Researcher: The target is a DUF2173 family protein from Pseudomonadota, and the binder is a 69-residue minibinder.
Target sequence: MDLQKLMELPGALAAFTYSDRGDLQAHELREGTEITPQMLDLLSRSCVANLAIAGMEARGWEAVTGQSGFQPLKGFSVVGLEWSVVVNGNSGVVIRNRDVDYEAAFAALQVA
Starting binder, the first template: MNYDELKNEIIEILKEAAKKKKYTEMVEKIEDVLEKHGVPVVSYVIAVSEDNITADIEIKGVLLSIYSQ

Modelled complex:
């Protein structure tokens, strides 16, 4: 994942990668941002947890309803008060809500 | 608060966004619905799959899990 390309998204404050266990691996921060590496490390664990919950829910709903299309998850976003985290795989970008383009963010995360 | 009405309004927003792939507009509409129903603004999770969008919104300790079916 090219973190510098993620940082080119309008309003991007931080871009990061993390392990399957939720350990922060690599990151880029916009100069002067309020985002810290400690916050990204916490976000990384939160992202693993959110993906695990969403995955269990998707599997459960397919089993109960008999419908397909809940899996696989392509990505998710945690929408906060002032910024959002957009995630695909083990990569994420933190974007200020007033500037966020979720479509562009998901597309950038999907492009290798 | 009328949770059934809130849920149904969000379902329609998710269905539209799943068809159009317009997630930014979706988030704006979700926030309008939450405000209309007096829901305090908190963080929530949007998950995207090929054919479905889900929204997990916690309101006063109750998690609403909503799917675009």
């Amino acid at each position: 994942m090219d973190l510098q390309k993620l940082m080119e998204l309008p309003g991007a404050l931080a871009a990061f990668t993390y392990s399957d266990r939720g350990d922060l691996q690599a990151h880029e921060l916009r100069e002067g941002t309020e985002i810290t590496p400690q916050m990204l490390d916490l976000l990384s664990r939160s992202c693993v947890a959110n993906l695990a919950i969403a995955g269990m829910e998707a599997r459960g709903w397919e089993a109960v309803t008999g419908q397909s299309g809940f899996q696989p998850l392509k990505g998710f976003s945690v929408v906060g008060l002032e910024w959002s985290v957009v995630v695909n795989g083990n990569s994420g970008v933190v974007i200020r809500n007033r500037d966020v383009d979720y479509e562009a963010a998901f597309a950038a995360l999907q492009v290798a | 608060m009328n949770y059934d009405e809130l849920k149904n309004e969000i379902i329609e927003i998710l269905k539209e966004a799943a068809k159009k792939k317009k997630y930014t507009e979706m988030v704006e509409k979700i926030e309008d619905v939450l405000e209309k129903h007096g829901v305090p603004v908190v963080s929530y999770v949007i998950a995207v799959s090929e054919d479905n969008i889900t929204a997990d919104i916690e309101i006063k300790g109750v998690l609403l899990s909503i799917y675009s079916q």
All structures here are computed, and the effect of each sequence change is inferred from a structure prediction model's score for the interface, not measured. The first step is V27A. Val27 sits in the binder's second helix, with its side chain against the target's Tyr102. Can V27A be regarded as beneficial for engagement of the target?

Modeller: No, it is predicted to be detrimental. The model no longer places residue 27 with confidence, so no new contacts can be read. Alanine is smaller than valine and probably covers less of the Tyr102 ring. The template stays as it was.

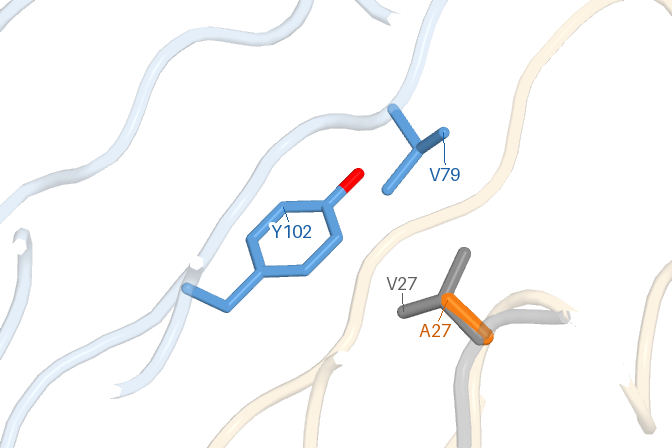
V27A in close-up, with the old side chain gray, the new one orange and the target's Val79 and Tyr102 blue. Here and below, any dashes link polar atoms that lie close in one sampled model; the discussion ignores those that don't recur across predictions.

Researcher: Next is I46V, in the binder's first strand. Ile46 pairs backbone to backbone with the target's Ser77. Is the interaction with the target likely to be reinforced by this substitution?

Modeller: No, it is likely left as is, by the prediction. Val46 keeps the backbone pairing and also rests its side chain against Ser77. Valine is only slightly smaller than isoleucine and just as greasy, which may be why little changes. The template is kept.

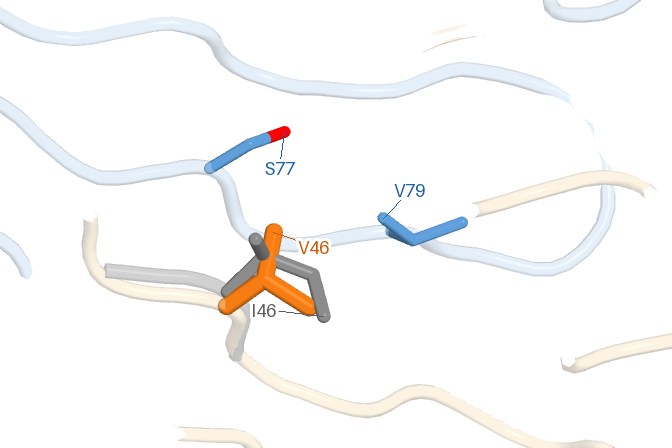
I46V beside the target's Ser77 and Val79.

Researcher: The same strand again, now with V45P/I46M. Val45 makes only marginal contact with the target's Asn50, Phe76, Ser77 and Val78, while Ile46 has its backbone bond to Ser77. Would the pair make the binder better?

Modeller: Probably not; it looks far worse in the prediction. Neither new residue is placed confidently. Proline has no backbone N-H to offer and tends to disrupt strands, so it is a plausible culprit, but the two substitutions were not separated. The template does not change.

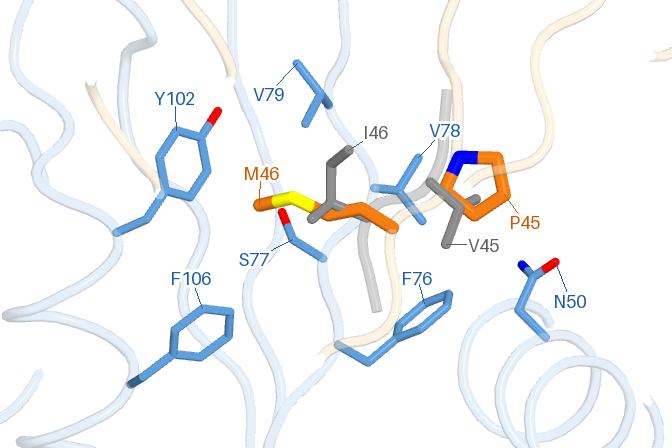
V45P and I46M, with the target's Asn50, Phe76, Ser77, Val78, Val79, Tyr102 and Phe106.

Researcher: Now T24F/D56E. Thr24, in helix 2, is busy: its side chain hydrogen-bonds to the backbone of the target's Tyr102 and to Glu103, its backbone also bonds to Glu103, and it touches the Tyr102 side chain. Asp56, in strand 2, lies near the target's Glu57, a like charge. Does the T24F/D56E variant show enhanced affinity over the template?

Modeller: No, its predicted affinity is much diminished. Neither position has a trustworthy placement in the variant. Phenylalanine is far bulkier than threonine and its side chain cannot hydrogen-bond, so T24F may well matter most. D56E keeps the negative charge, but its share is unknown. The template carries on unchanged.

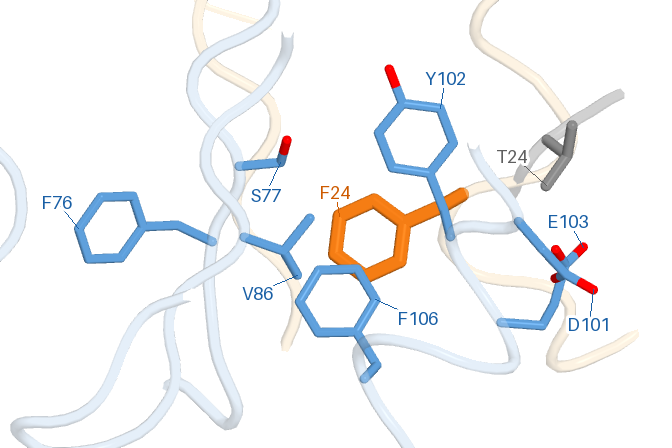
T24F laid onto the earlier design's pose, near the target's Phe76, Ser77, Val86, Asp101, Tyr102, Glu103 and Phe106.

Researcher: N2S/N52G, then. Asn2, in a loop near the start of the chain, has no lasting contact with the target. Asn52, in another loop, lies against the target's Phe70. Does the pair improve binding, or is it a liability?

Modeller: Neither; it is predicted to be neutral. Ser2 still has no steady contact. Gly52 loses the side chain that met Phe70, but its backbone now pairs with the target's Gly69. One contact may offset the other. Neither substitution is carried forward.

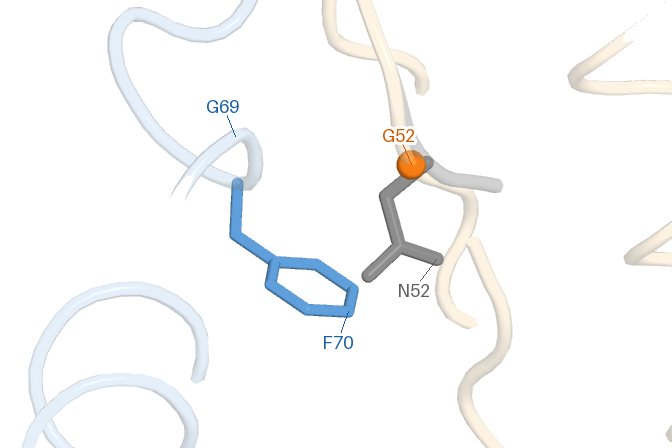
N52G at the target's Gly69 and Phe70.

Researcher: Back to strand 1 for I46N, which puts a polar side chain where Ile46 pairs with the target's Ser77 through its backbone. Can I46N be regarded as beneficial?

Modeller: No, the prediction has it as detrimental. Asn46 has no reliable placement, so the fate of the Ser77 pairing is unclear. Valine was tolerated here, which suggests that the position prefers a greasy, branched side chain to a polar one. Ile46 remains in the template.

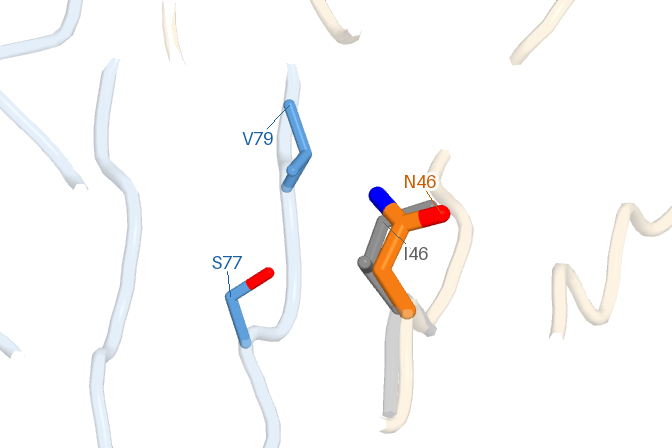
I46N in close-up, with the target's Ser77 and Val79.

Researcher: V27E/E31D comes next, both in helix 2. Val27 covers the target's Tyr102, and Glu31 only grazes Val79. Is the interaction likely to be reinforced?

Modeller: No, it is likely undermined, according to the model. Neither new side chain is confidently placed. V27E swaps a greasy side chain for a charged one, a poor exchange against an aromatic ring, and V27A alone was also unfavorable. Still, E31D may contribute. The template holds.

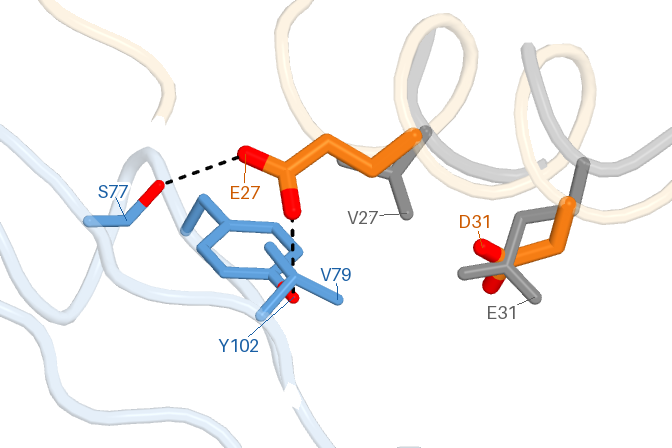
V27E and E31D, with the target's Ser77, Val79 and Tyr102.

Researcher: Consider E50N, in the loop after strand 1. Glu50 forms a salt bridge with the target's Lys74, and asparagine carries no charge. Would E50N make the binder better?

Modeller: Probably not; it looks unchanged in the prediction. The salt bridge is gone, leaving Asn50 in slight contact with the target's Gly69, Pro72 and Lys74, and the neighboring Ser49 no longer touches Leu73. The salt bridge seems to add little here, perhaps because it is exposed to water. Glu50 stays in the template.

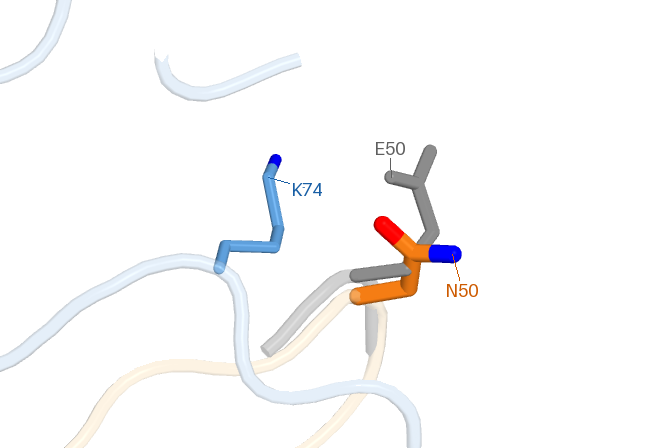
E50N facing the target's Lys74.

Researcher: T24Y/S43R returns to Thr24 and its hydrogen bonds to the target's Tyr102 and Glu103. Ser43, in the loop before strand 1, has slight contact with the target's Val79 and Gly80. Does this variant show enhanced affinity over the template?

Modeller: No, the predicted affinity is much diminished. Again, neither new residue can be placed with confidence. Tyrosine does have a hydroxyl, so a lack of hydrogen-bonding groups cannot be the whole story at position 24; size is what it shares with phenylalanine. S43R adds bulk and charge, and its part is not isolated. The template is retained.

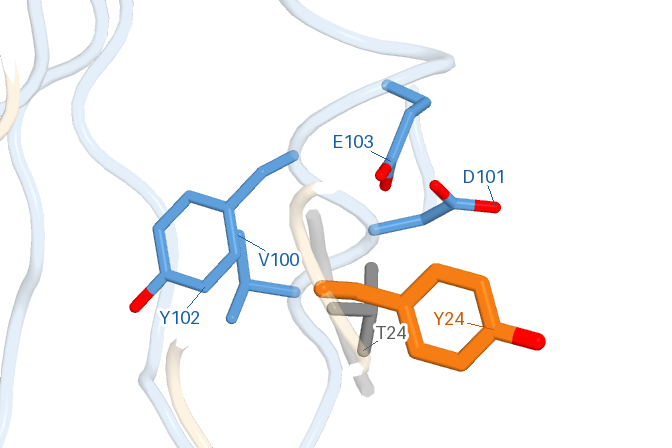
T24Y near the target's Val100, Asp101, Tyr102 and Glu103.

Researcher: Next, Y44F/Y67P. Tyr44, in strand 1, pairs with the target's Val79 through its backbone and covers it with its side chain. Tyr67, in strand 3, rests on Trp61 and Phe70. Does the pair improve binding, or is it a liability?

Modeller: It improves binding, by the prediction, and both substitutions enter the template. Phe44 keeps both contacts with Val79. Pro67 still meets Trp61 but loses Phe70, while the binder's Val27 now reaches Val79 as well. These contacts do not clearly explain the gain, nor do they show which substitution brings it.

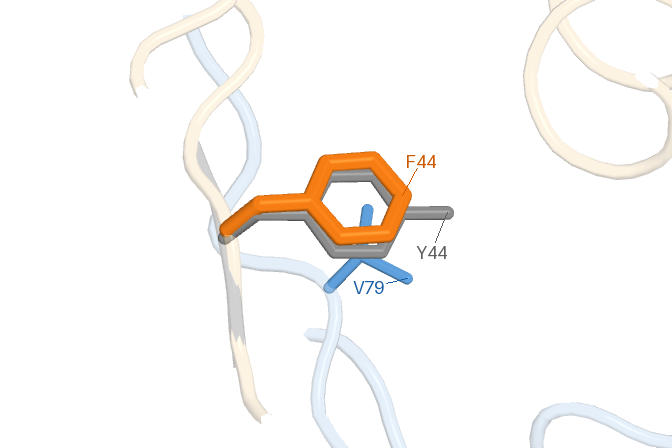
Y44F against the target's Val79.

Researcher: With that new template, the next step is S65G in strand 3. Ser65 has only slight contact with the target's Glu57 and Trp61. Can S65G be regarded as beneficial?

Modeller: No, it is predicted to be strongly detrimental. Gly65 still brushes Trp61, and there are even gains elsewhere: Val45 meets Val78, and Asn52 touches Gly69 and hydrogen-bonds to its backbone. The contacts therefore do not account for the loss. Glycine's flexibility may loosen the strand, but that is a guess. Ser65 stays.

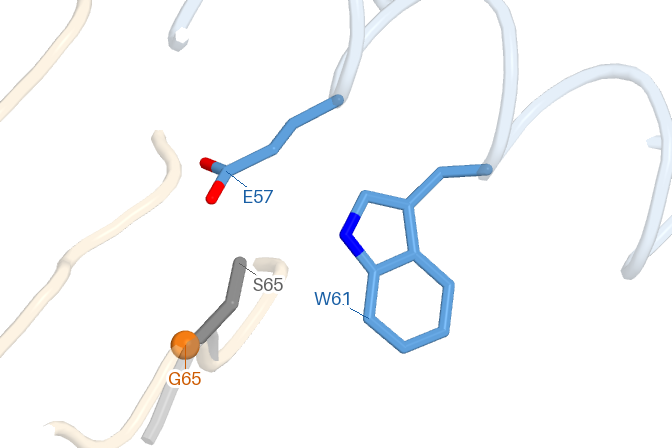
S65G, with the target's Glu57 and Trp61.

Researcher: S43I/N52H changes two loops. Ser43 makes marginal contact with the target's Val78, Val79 and Gly80, and Asn52 lies on Phe70. Is the interaction likely to be reinforced?

Modeller: Yes, likely reinforced, and by a large predicted margin; the template takes up both substitutions. Ile43 now rests on Gly80 and Leu81. The His52 side chain hydrogen-bonds to the backbone of Ser68 and touches Gly69 and Phe70. The binder's Gln69 shifts from Phe70 to the target's Gln67, with a hydrogen bond. Larger side chains at both positions probably cover more of the target, though their shares cannot be divided.

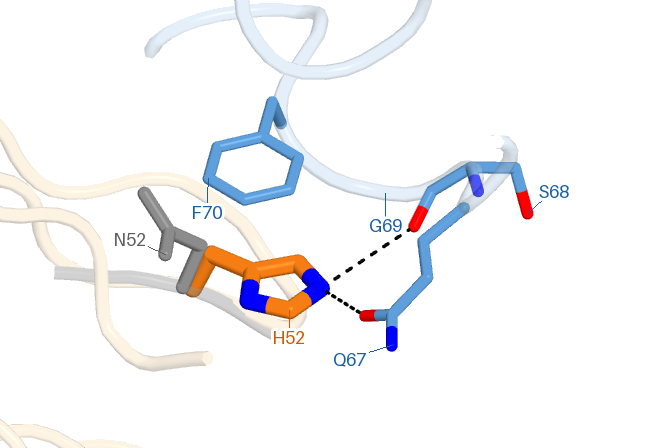
N52H among the target's Gln67, Ser68, Gly69 and Phe70.

Researcher: On that template, F44L/D51A. Phe44 holds Val79 by backbone and side chain. Asp51, in the loop after strand 1, pairs with Gly69 through its backbone and rests against it. Would the pair make the binder better?

Modeller: Probably not; the prediction looks far worse. Leu44 retains both contacts with Val79. Ala51 still touches Gly69 but loses the backbone bond, and Ile43 loses Gly80, while Val45 gains Val78. Leucine lacks the aromatic ring of Phe44, which may matter, but D51A could be responsible instead. Neither is adopted.

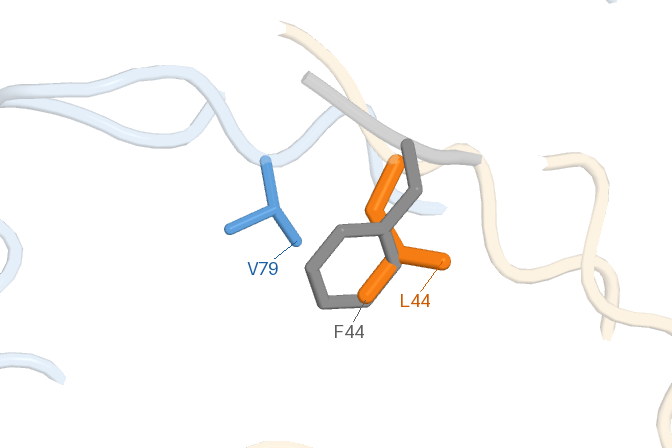
F44L at the target's Val79.

Researcher: F44Y/E50Q restores the original tyrosine at 44, where Phe44 covers Val79, and removes the charge at 50, where Glu50 bridges to Lys74. Does the variant show enhanced affinity over the template?

Modeller: No, the predicted affinity is comparable. Tyr44 makes the same contacts with Val79 as phenylalanine. Gln50 loses the salt bridge and only skims Gly69, Pro72 and Lys74, and Val27 no longer reaches Val79. Both rings are flat and aromatic, which may be why they interchange. The template keeps Phe44 and Glu50.

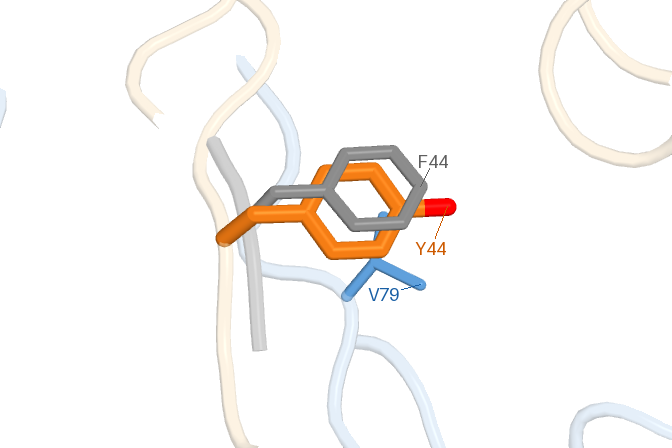
F44Y at the target's Val79.

Researcher: T54I is a single substitution in strand 2. Thr54 makes slight contact with the target's Glu57, Trp61 and Phe70. Does T54I improve binding, or is it a liability?

Modeller: It improves binding in the prediction, and it joins the template. Ile54 settles firmly against Glu57, Ala58, Trp61 and Phe70. The larger, greasier side chain probably suits the two aromatic rings better than threonine does.

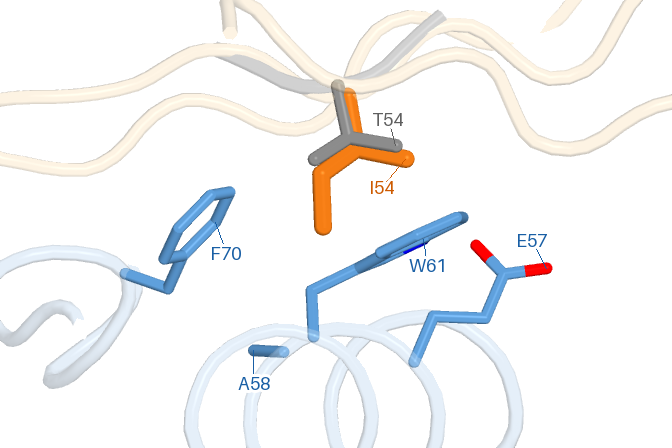
T54I, with the target's Glu57, Ala58, Trp61 and Phe70.

Researcher: Now D51K, which reverses a charge in the loop where Asp51 rests against the target's Gly69. Can it be regarded as beneficial?

Modeller: No, it is predicted to be inconsequential. Lys51 still touches Gly69 and pairs with it through the backbone. Nearby, Ser49 touches Leu73, and its side chain hydrogen-bonds to the backbone of Phe70. Glycine has no charged side chain to favor either sign, which may explain the tolerance. Asp51 stays in the template.

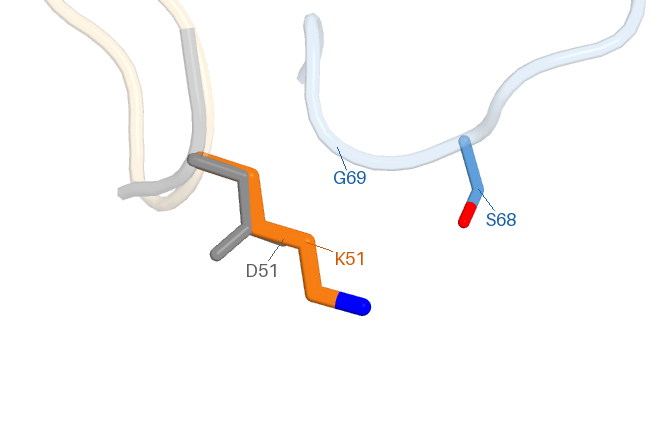
D51K next to the target's Ser68 and Gly69.

Researcher: E50D shortens the side chain that forms the salt bridge with Lys74, but keeps its charge. Is the interaction likely to be reinforced?

Modeller: No, it is likely left as is, by the prediction. Asp50 keeps the salt bridge. The preserved charge fits that result, though the uncharged E50N was neutral too, so this position seems undemanding. Glu50 stays.

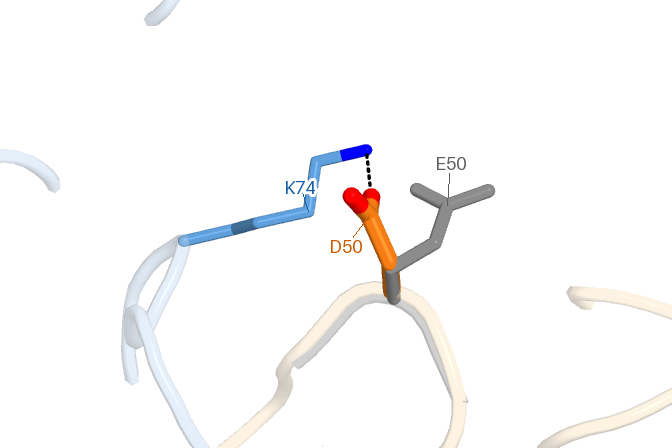
E50D facing the target's Lys74.

Researcher: Which design is the overall best, then?

Modeller: The template as it stood after T54I, which is the start plus S43I/Y44F/N52H/T54I/Y67P. It is predicted to be far better than the starting design, with a confidently modelled interface.
Final binder: MNYDELKNEIIEILKEAAKKKKYTEMVEKIEDVLEKHGVPVVIFVIAVSEDHIIADIEIKGVLLSIPSQ

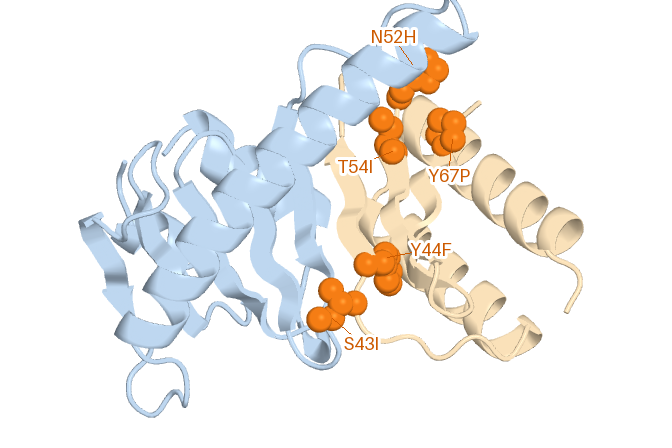
The whole final complex, with the target pale blue, the binder pale orange and the side chains that differ from the start as orange spheres.

Researcher: What does this target want from a binder?

Modeller: The predictions favor three regions. In helix 2, they favor a small hydrogen-bonding residue, Thr24, at the target's Tyr102 and Glu103; both variants with a large aromatic there fell far behind, though each carried a second substitution. Val27 should stay greasy and no smaller than valine, since alanine alone is worse and glutamate, in a pair, also loses.

Along strand 1, which pairs with the target's strand from Lys74 to Val79, position 46 favors isoleucine or valine over asparagine. Proline at 45 is best avoided, with the caution that it was tried only alongside I46M. Position 44 accepts phenylalanine or tyrosine; leucine is doubtful, because it came with D51A.

Around the target's Trp61 and Phe70, isoleucine at 54 is the clearest single gain. Isoleucine at 43, toward Gly80 and Leu81, and histidine at 52, by Ser68 to Phe70, are favored as a pair, and proline at 67 is favored only in company with Y44F. Ser65 should not become glycine, even though its own contacts are slight.

Positions 50 and 51 leave more room. The Lys74 salt bridge appears dispensable, and lysine does as well as aspartate at 51. They may be better places to adjust other properties than to seek stronger predicted binding.